Designing a helical minibinder against ribosomal RNA large subunit methyltransferase H

The chemical problem at this site was to cover a patch of leucine and aromatic side chains while accommodating the glutamates and arginines among them. Burying nonpolar surface is generally favorable, but burying a charge without a partner is costly. The target was ribosomal RNA large subunit methyltransferase H from a candidate-phylum bacterium, and the binder was a helical protein of 67 residues. All structures and outcomes here came from a computational model, so they are plausible predictions that no experiment has checked.

Target sequence: MFKISIICLGKFKEQAYIDLEKEYLKRLSPFGKIKILELPEIGYNKQGEVERVKEKEAELIRKHLPEGAIVILMQENGTLRDSIEFAATLDRLTSLGQELVFVIGSGVGLHPSLMDVANYTFSLSKLTFPHNFARILLLEQIYRAGTIISGKEYHK

Starting binder sequence: GVEEVRRDAAELAAFVVEAFADPDDVPPPQRLVDGLEEEVGRSREPSDLERVLVELLKERLEYLRSQ

At the start, the binder's first helix laid Phe15, Val16 and Phe20 against a surface that included target Phe129, Phe133 and Leu137. Its third helix ran Leu57, Leu61 and Leu64 along the target helix bearing Tyr17, Leu20 and Tyr24, and binder Arg60 formed a salt bridge with target Glu140. Every change below was to the binder, and each mutant was built on and compared with the baseline, the best design up to that point.

Mutant 1. With valine in place of Leu57, in the third helix, predicted affinity rose. Leucine had rested against target Tyr17, Leu20 and Phe133; valine kept these partners and added target Ala16, while binder Pro23 lost touch with target Tyr154. The shorter side chain may have let the helix settle more snugly on this nonpolar patch. This mutant became the baseline.

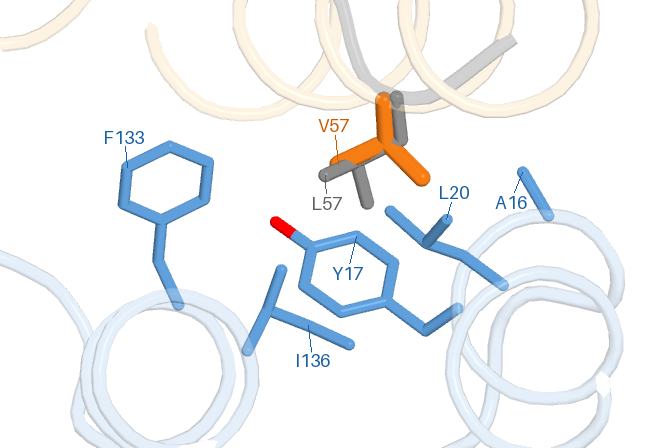
Valine in place of Leu57 near target Ala16, Tyr17, Leu20 and Phe133, with the old side chain gray, the new one orange and target residues blue. In every panel, a dashed line is a polar contact in that particular model; a bond that most other predictions lack is treated as absent in the text.

Mutant 2. Lysine in place of Leu12, arginine in place of Glu18, valine in place of Ala19 and arginine in place of Glu37 made the modelled interaction stronger. In the first helix, Ala19 had only grazed the target, whereas valine packed against target Leu137, plausibly adding buried nonpolar surface. Lys12 gave up leucine's contacts with target Leu127 and Phe129, and positions 18 and 37 had no lasting contact before or after. No single change could be credited, and all four were carried forward.

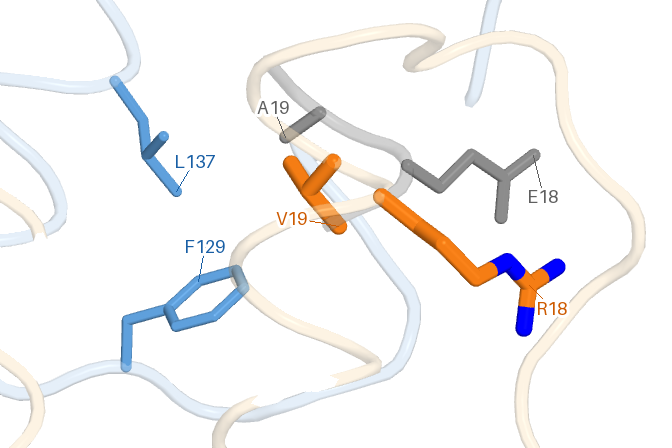
Valine in place of Ala19 and arginine in place of Glu18, with target Phe129 and Leu137.

Mutant 3. Tryptophan in place of Phe15, threonine in place of Arg37, leucine in place of Val40 and methionine in place of Val57 ranked worse. The larger ring at position 15 kept target Phe129 and also reached target Ser125, Leu127 and Leu137. Methionine, like the original leucine, missed target Ala16, and the two second-helix positions stayed clear of the target. A longer side chain at 57 may have undone the earlier gain, though it was not tested alone. The baseline stood.

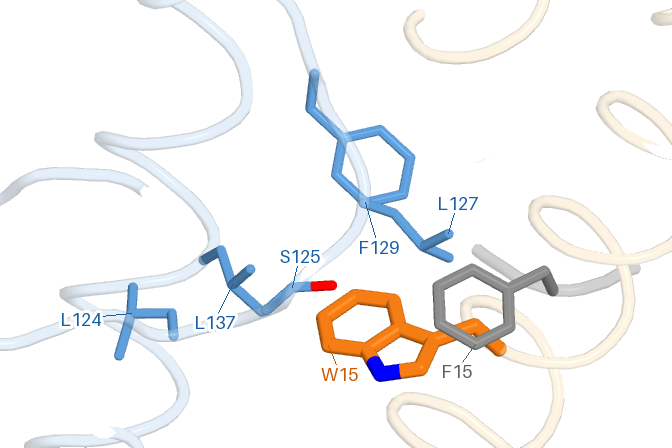
Tryptophan in place of Phe15, among target Leu124, Ser125, Leu127, Phe129 and Leu137.

Mutant 4. Predicted affinity fell sharply with alanine in place of Val16, histidine in place of Phe20 and glutamate in place of Asp24. Val16 had leaned on target Phe129, and Phe20 on target Phe133, Leu137 and Glu140. Alanine held no contact, histidine only brushed target Gln141, and the binder shifted position; loop residue 24 had no partner in either form. Shrinking one nonpolar anchor while making another polar probably loosened the first helix, and the changes were dropped.

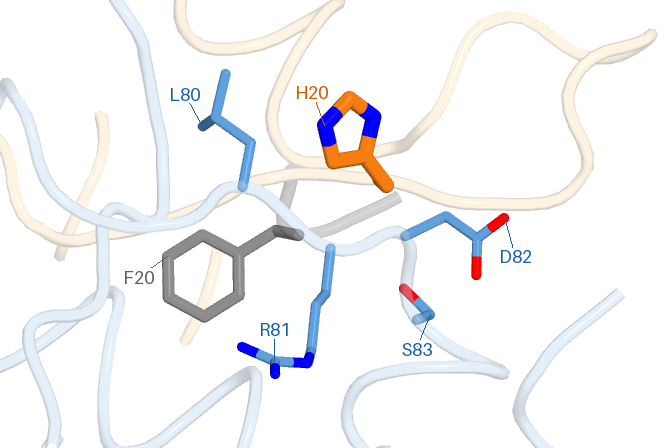
Histidine in place of Phe20, with the two binders superimposed near target Leu80, Arg81, Asp82 and Ser83.

Mutant 5. Alanine in place of Leu36 and arginine in place of Glu38 left predicted affinity about the same. Neither second-helix position engaged the target before or after. Elsewhere, binder Lys12 picked up target Thr128 while binder Phe20 let go of target Leu137, small adjustments that may have offset each other. The baseline was kept.

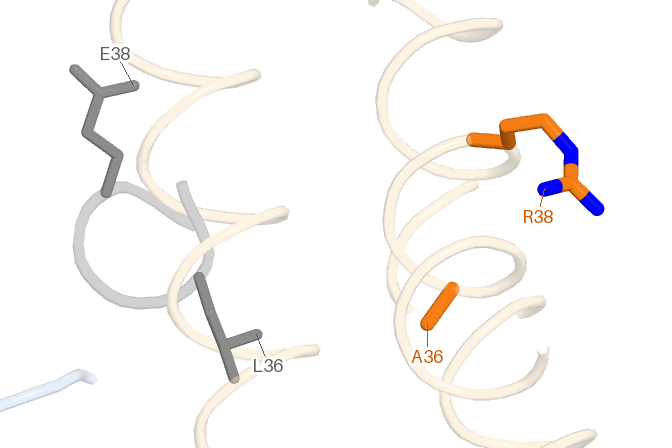
Alanine in place of Leu36 and arginine in place of Glu38, with no target residue near enough to draw.

Mutant 6. Threonine in place of Val16, glycine in place of Ala21, glutamine in place of Leu64 and phenylalanine in place of Arg65 ranked far worse. The model could no longer place the binder reliably, so new contacts could not be read. In the baseline, Leu64 had packed against target Glu23, Tyr24, Arg27 and Tyr154, Arg65 had paired with target Glu23, and Val16 had touched target Phe129; Ala21 only skimmed target Arg144. Making two nonpolar contacts polar while removing a salt bridge was a plausible cause. Nothing was retained.

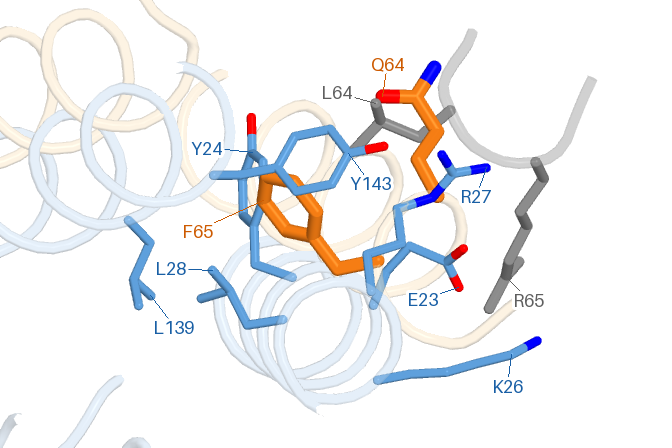
Glutamine in place of Leu64 and phenylalanine in place of Arg65, overlaid near target Glu23, Tyr24 and Arg27.

Mutant 7. The modelled interaction became much weaker with valine in place of Pro23, aspartate in place of Ser43 and glutamate in place of Leu64. Again no dependable binding arrangement emerged. Of the two loop residues, Pro23 had touched target Arg144 and Ser43 had no regular partner. Glutamate at 64 might seem a match for target Arg27, but it would also bring a negative charge near target Glu23 and remove leucine's nonpolar packing. The baseline remained.

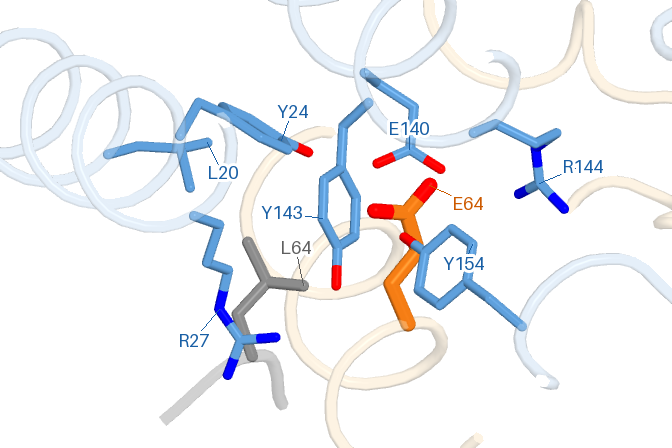
Glutamate in place of Leu64, overlaid near target Tyr24, Arg27, Glu140 and Arg144.

Mutant 8. Serine in place of Val19, methionine in place of Val54, tryptophan in place of Lys58 and tyrosine in place of Leu64 gave much lower predicted affinity. The binder's placement was too uncertain to interpret. Val19 had contacted target Leu137, Val54 target Glu14, and Lys58 target Ala16. Three bulkier side chains on the third helix may have crowded its binding face, while serine offered little to a leucine partner. These changes were set aside.

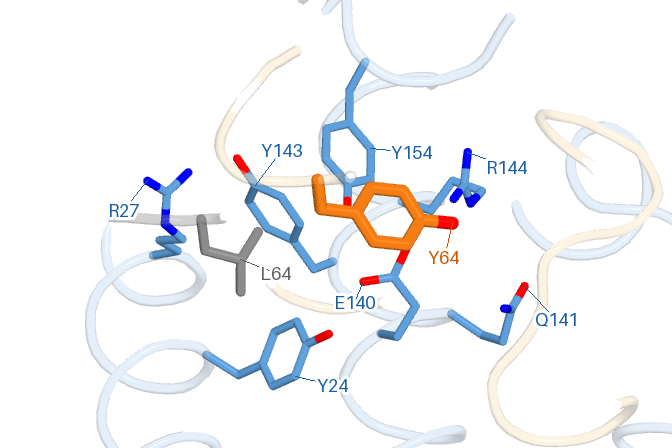
Tyrosine in place of Leu64, overlaid near target Tyr24, Arg27, Tyr143 and Tyr154.

Mutant 9. With phenylalanine in place of Leu36 and threonine in place of Ser43, the ranking hardly moved. The new ring reached from the second helix to target Leu127 and Phe129, which leucine had not done, while position 43 remained out of contact. Added contact alone did not ensure a better design, and the baseline stayed.

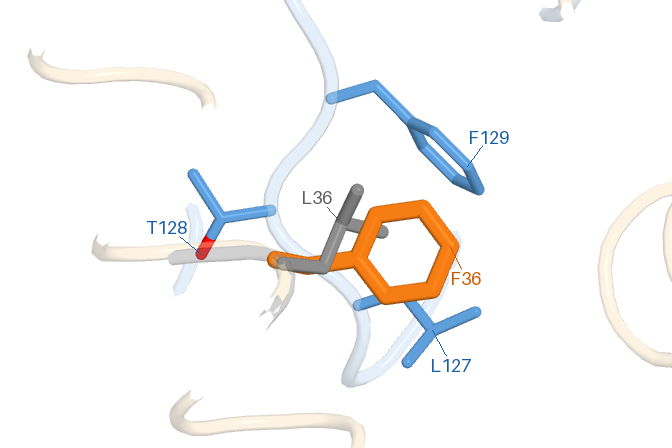
Phenylalanine in place of Leu36, beside target Leu127, Thr128 and Phe129.

Mutant 10. Alanine in place of Leu36 and valine in place of Ser43 raised predicted affinity greatly. Neither position held a target contact, before or after. Elsewhere, binder Leu53 gained target Phe129 and binder Val54 gained target Tyr17, but binder Glu50 approached the like-charged target Glu14, binder Phe20 and Leu64 each lost a partner, and the salt bridge from binder Arg65 disappeared. These shifts did not explain so large a gain. Since Ala36 had also appeared in mutant 5 without benefit, Val43 or the pairing may have mattered, perhaps by adjusting how the helices sat together. This became the baseline.

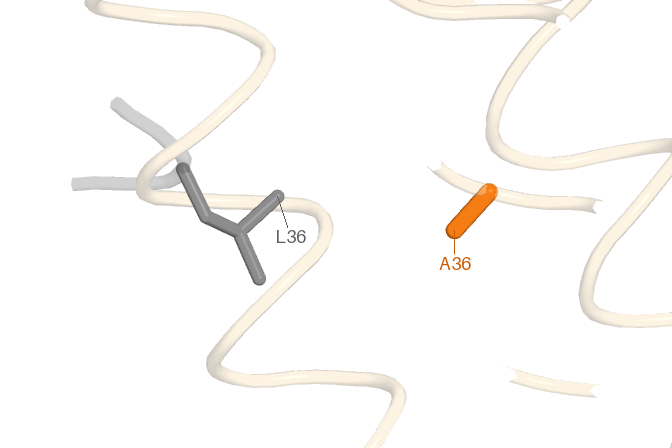
Alanine in place of Leu36, with no target residue close enough to show.

Mutant 11. Tyrosine in place of Phe15, glutamate in place of Asp22, arginine in place of Pro23 and asparagine in place of Glu50 made little difference to predicted affinity. Tyrosine kept the ring's packing and added a hydrogen bond to the backbone of target Leu124. Glu22 gained a backbone hydrogen bond with target Arg144, which position 23 still only grazed. Asn50 removed the like-charge approach to target Glu14 but lost a hydrogen bond to target Tyr17. Gains and losses may have balanced, and none was adopted.

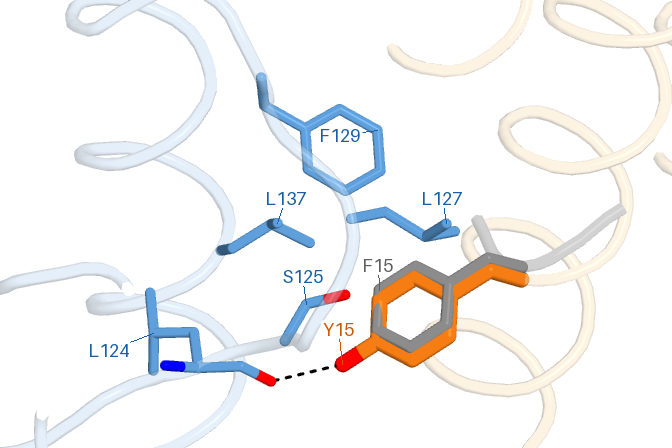
Tyrosine in place of Phe15, near target Leu124, Ser125, Leu127 and Phe129.

Mutant 12. Tryptophan in place of Phe15, aspartate in place of Glu50, phenylalanine in place of Leu61 and tyrosine in place of Arg65 weakened the modelled interaction considerably. Yet the new residues were well connected: Trp15 added target Leu137, Asp50 kept the hydrogen bond to target Tyr17, and Tyr65 hydrogen-bonded to target Glu23 and Arg27. Phe61 traded target Asp19 for target Tyr24 and Arg27. Binder Val57, however, lost target Ala16 and Tyr17, suggesting that the added bulk disturbed the seating of the third helix. The baseline held.

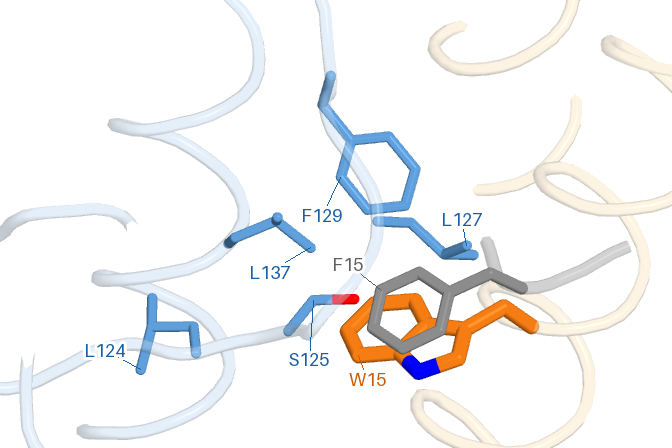
Tryptophan in place of Phe15, with target Ser125, Leu127, Phe129 and Leu137.

Mutant 13. Phenylalanine in place of Leu61, on its own, lowered predicted affinity. Leucine had lain against target Asp19, Leu20 and Glu23; the ring again left target Asp19 and reached target Tyr24 and Arg27. Binder Val57 lost target Ala16 and binder Val54 lost target Glu14, as in mutant 12. The rigid ring probably displaced its neighbors, and this change likely accounted for part of that mutant's decline. Leu61 was kept.

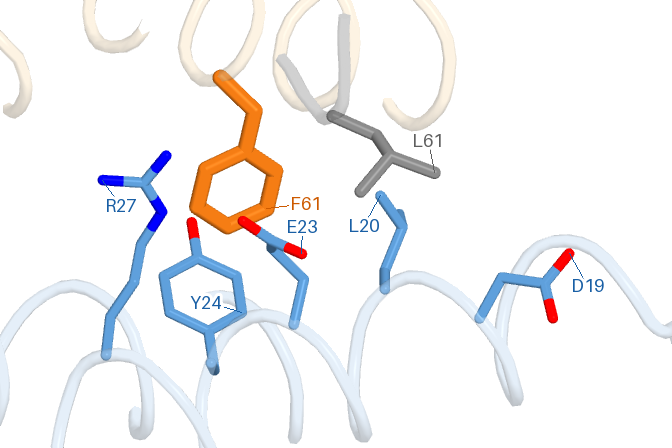
Phenylalanine in place of Leu61, against target Asp19, Leu20, Glu23, Tyr24 and Arg27.

Mutant 14. Lysine in place of Arg42 ranked about level with the baseline. This second-helix position had no lasting target contact in either form, and the positive charge was preserved, so little effect would be expected. The change was not kept.

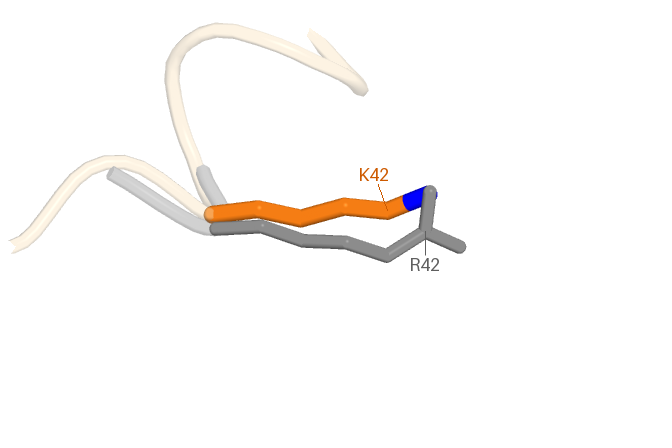
Lysine in place of Arg42, with no target residue within drawing range.

Mutant 15. Predicted affinity was essentially unchanged by proline in place of Arg51. Neither residue engaged the target, though binder Pro23 regained target Tyr154. Proline usually disrupts helices but is often tolerated near their beginnings, which may explain its acceptance early in the third helix. The baseline continued unaltered.

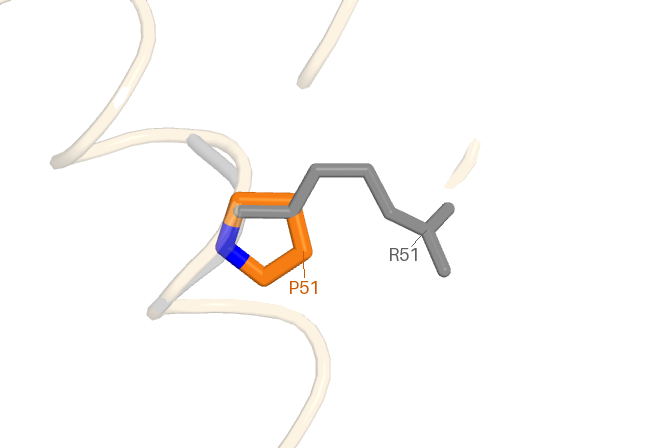
Proline in place of Arg51, with no target residue close enough to appear.

Mutant 16. Proline in place of Val19, isoleucine in place of Pro23, lysine in place of Val57 and valine in place of Leu64 ranked much worse. The model found no convincing placement for the binder. Lysine would put a charge where Val57 had nestled among target Ala16, Tyr17, Leu20 and Phe133. Proline could distort the first helix where Val19 had met target Glu140 and Arg144, and valine would shorten the reach of position 64. Pro23 had made only slight contact. The causes could not be separated, and all four changes were discarded.

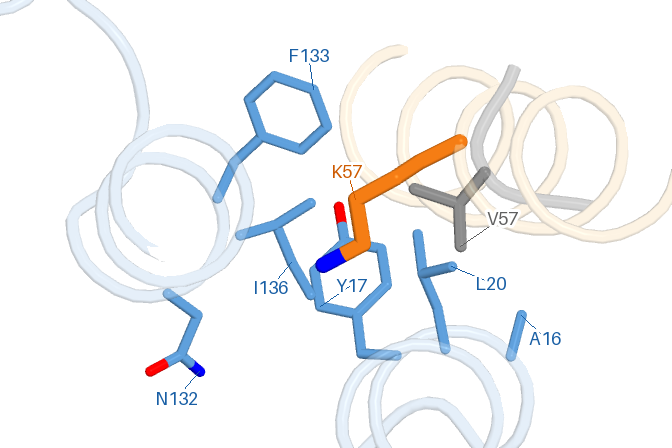
Lysine in place of Val57, overlaid near target Ala16, Tyr17, Leu20 and Phe133.

Mutant 17. With tyrosine in place of Pro29, proline in place of Arg51 and valine in place of Glu59, predicted affinity was higher. None of these positions engaged the target before or after, and binder Ala21 lost a backbone hydrogen bond to target Arg144, so the contacts offered no explanation. Pro51 alone had been neutral, which pointed to the other changes or the combination, possibly acting through the binder's own fold. All three entered the baseline.

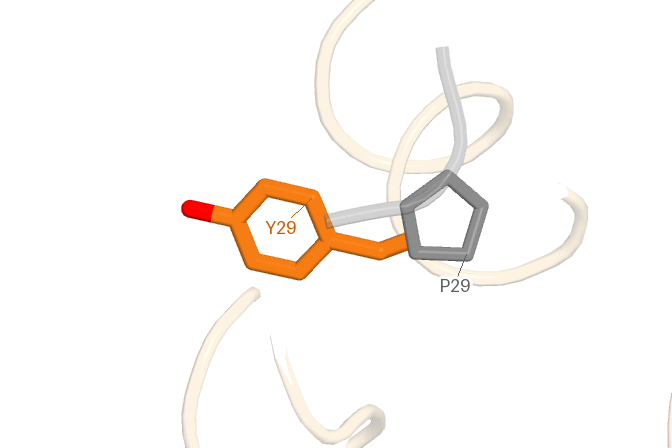
Tyrosine in place of Pro29, with no target residue near enough to draw.

Mutant 18. Glutamate in place of Pro28, tryptophan in place of Leu49 and tryptophan in place of Tyr63 made the modelled interaction weaker. Leu49 had only brushed target Pro130, whereas tryptophan packed against target Phe129 and Pro130; positions 28 and 63 stayed out of contact. Binder Val19 and Phe20 both lost target Glu140, so the new packing may have come at the expense of the first helix. The changes were not adopted.

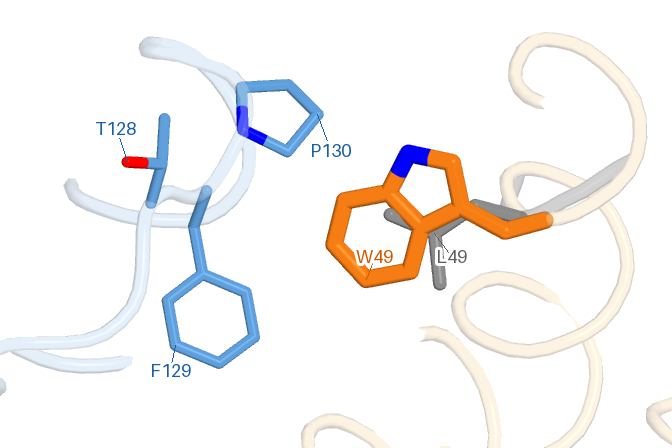
Tryptophan in place of Leu49, beside target Thr128, Phe129 and Pro130.

The best design overall was mutant 17, which ranked far better than the start and had a confidently predicted interface. It carried Lys12, Arg18, Val19, Tyr29, Ala36, Arg37, Val43, Pro51, Val57 and Val59.

Final binder sequence: GVEEVRRDAAEKAAFVVRVFADPDDVPPYQRLVDGAREEVGRVREPSDLEPVLVELVKVRLEYLRSQ

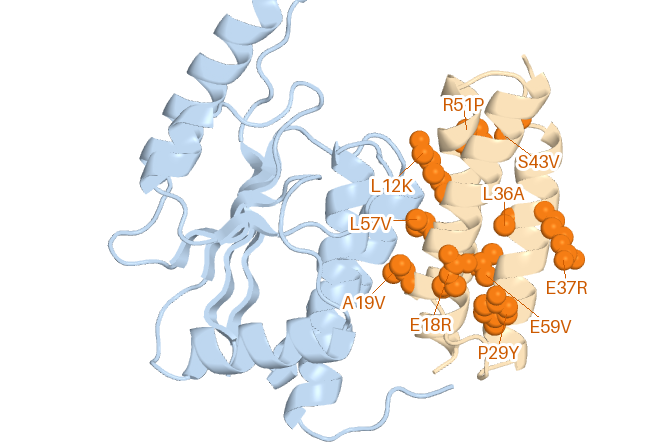
The whole final complex, with the target pale blue, the binder pale orange and side chains that differ from the start as orange spheres.

The predictions favored two binder helices presenting closely fitted nonpolar side chains. On the first, that meant an aromatic ring at 15 against target Leu127 and Phe129, valines at 16 and 19 against target Phe133 and Leu137 respectively, and phenylalanine at 20 against target Ile136 and Glu140. On the third, it meant Leu53 against target Phe129, Pro130 and Phe133, a compact valine at 57, and leucines at 61 and 64 along target Leu20 to Arg27. Binder Arg60 supplied a salt bridge to target Glu140, and binder Glu50 a hydrogen bond to target Tyr17, although neither was tested alone.

The predictions disfavored extra bulk at 57 and 61, the clearest lessons because single changes isolated them. They also argued against polar or charged residues at 16, 19, 20 and 57, and against replacing Leu64, though that evidence came from combined changes. Tryptophans that added contacts appeared only in mutants that ranked worse, while some gains arose from positions away from the target. The model appeared to reward a well-seated pair of helices more than the reach of any one side chain.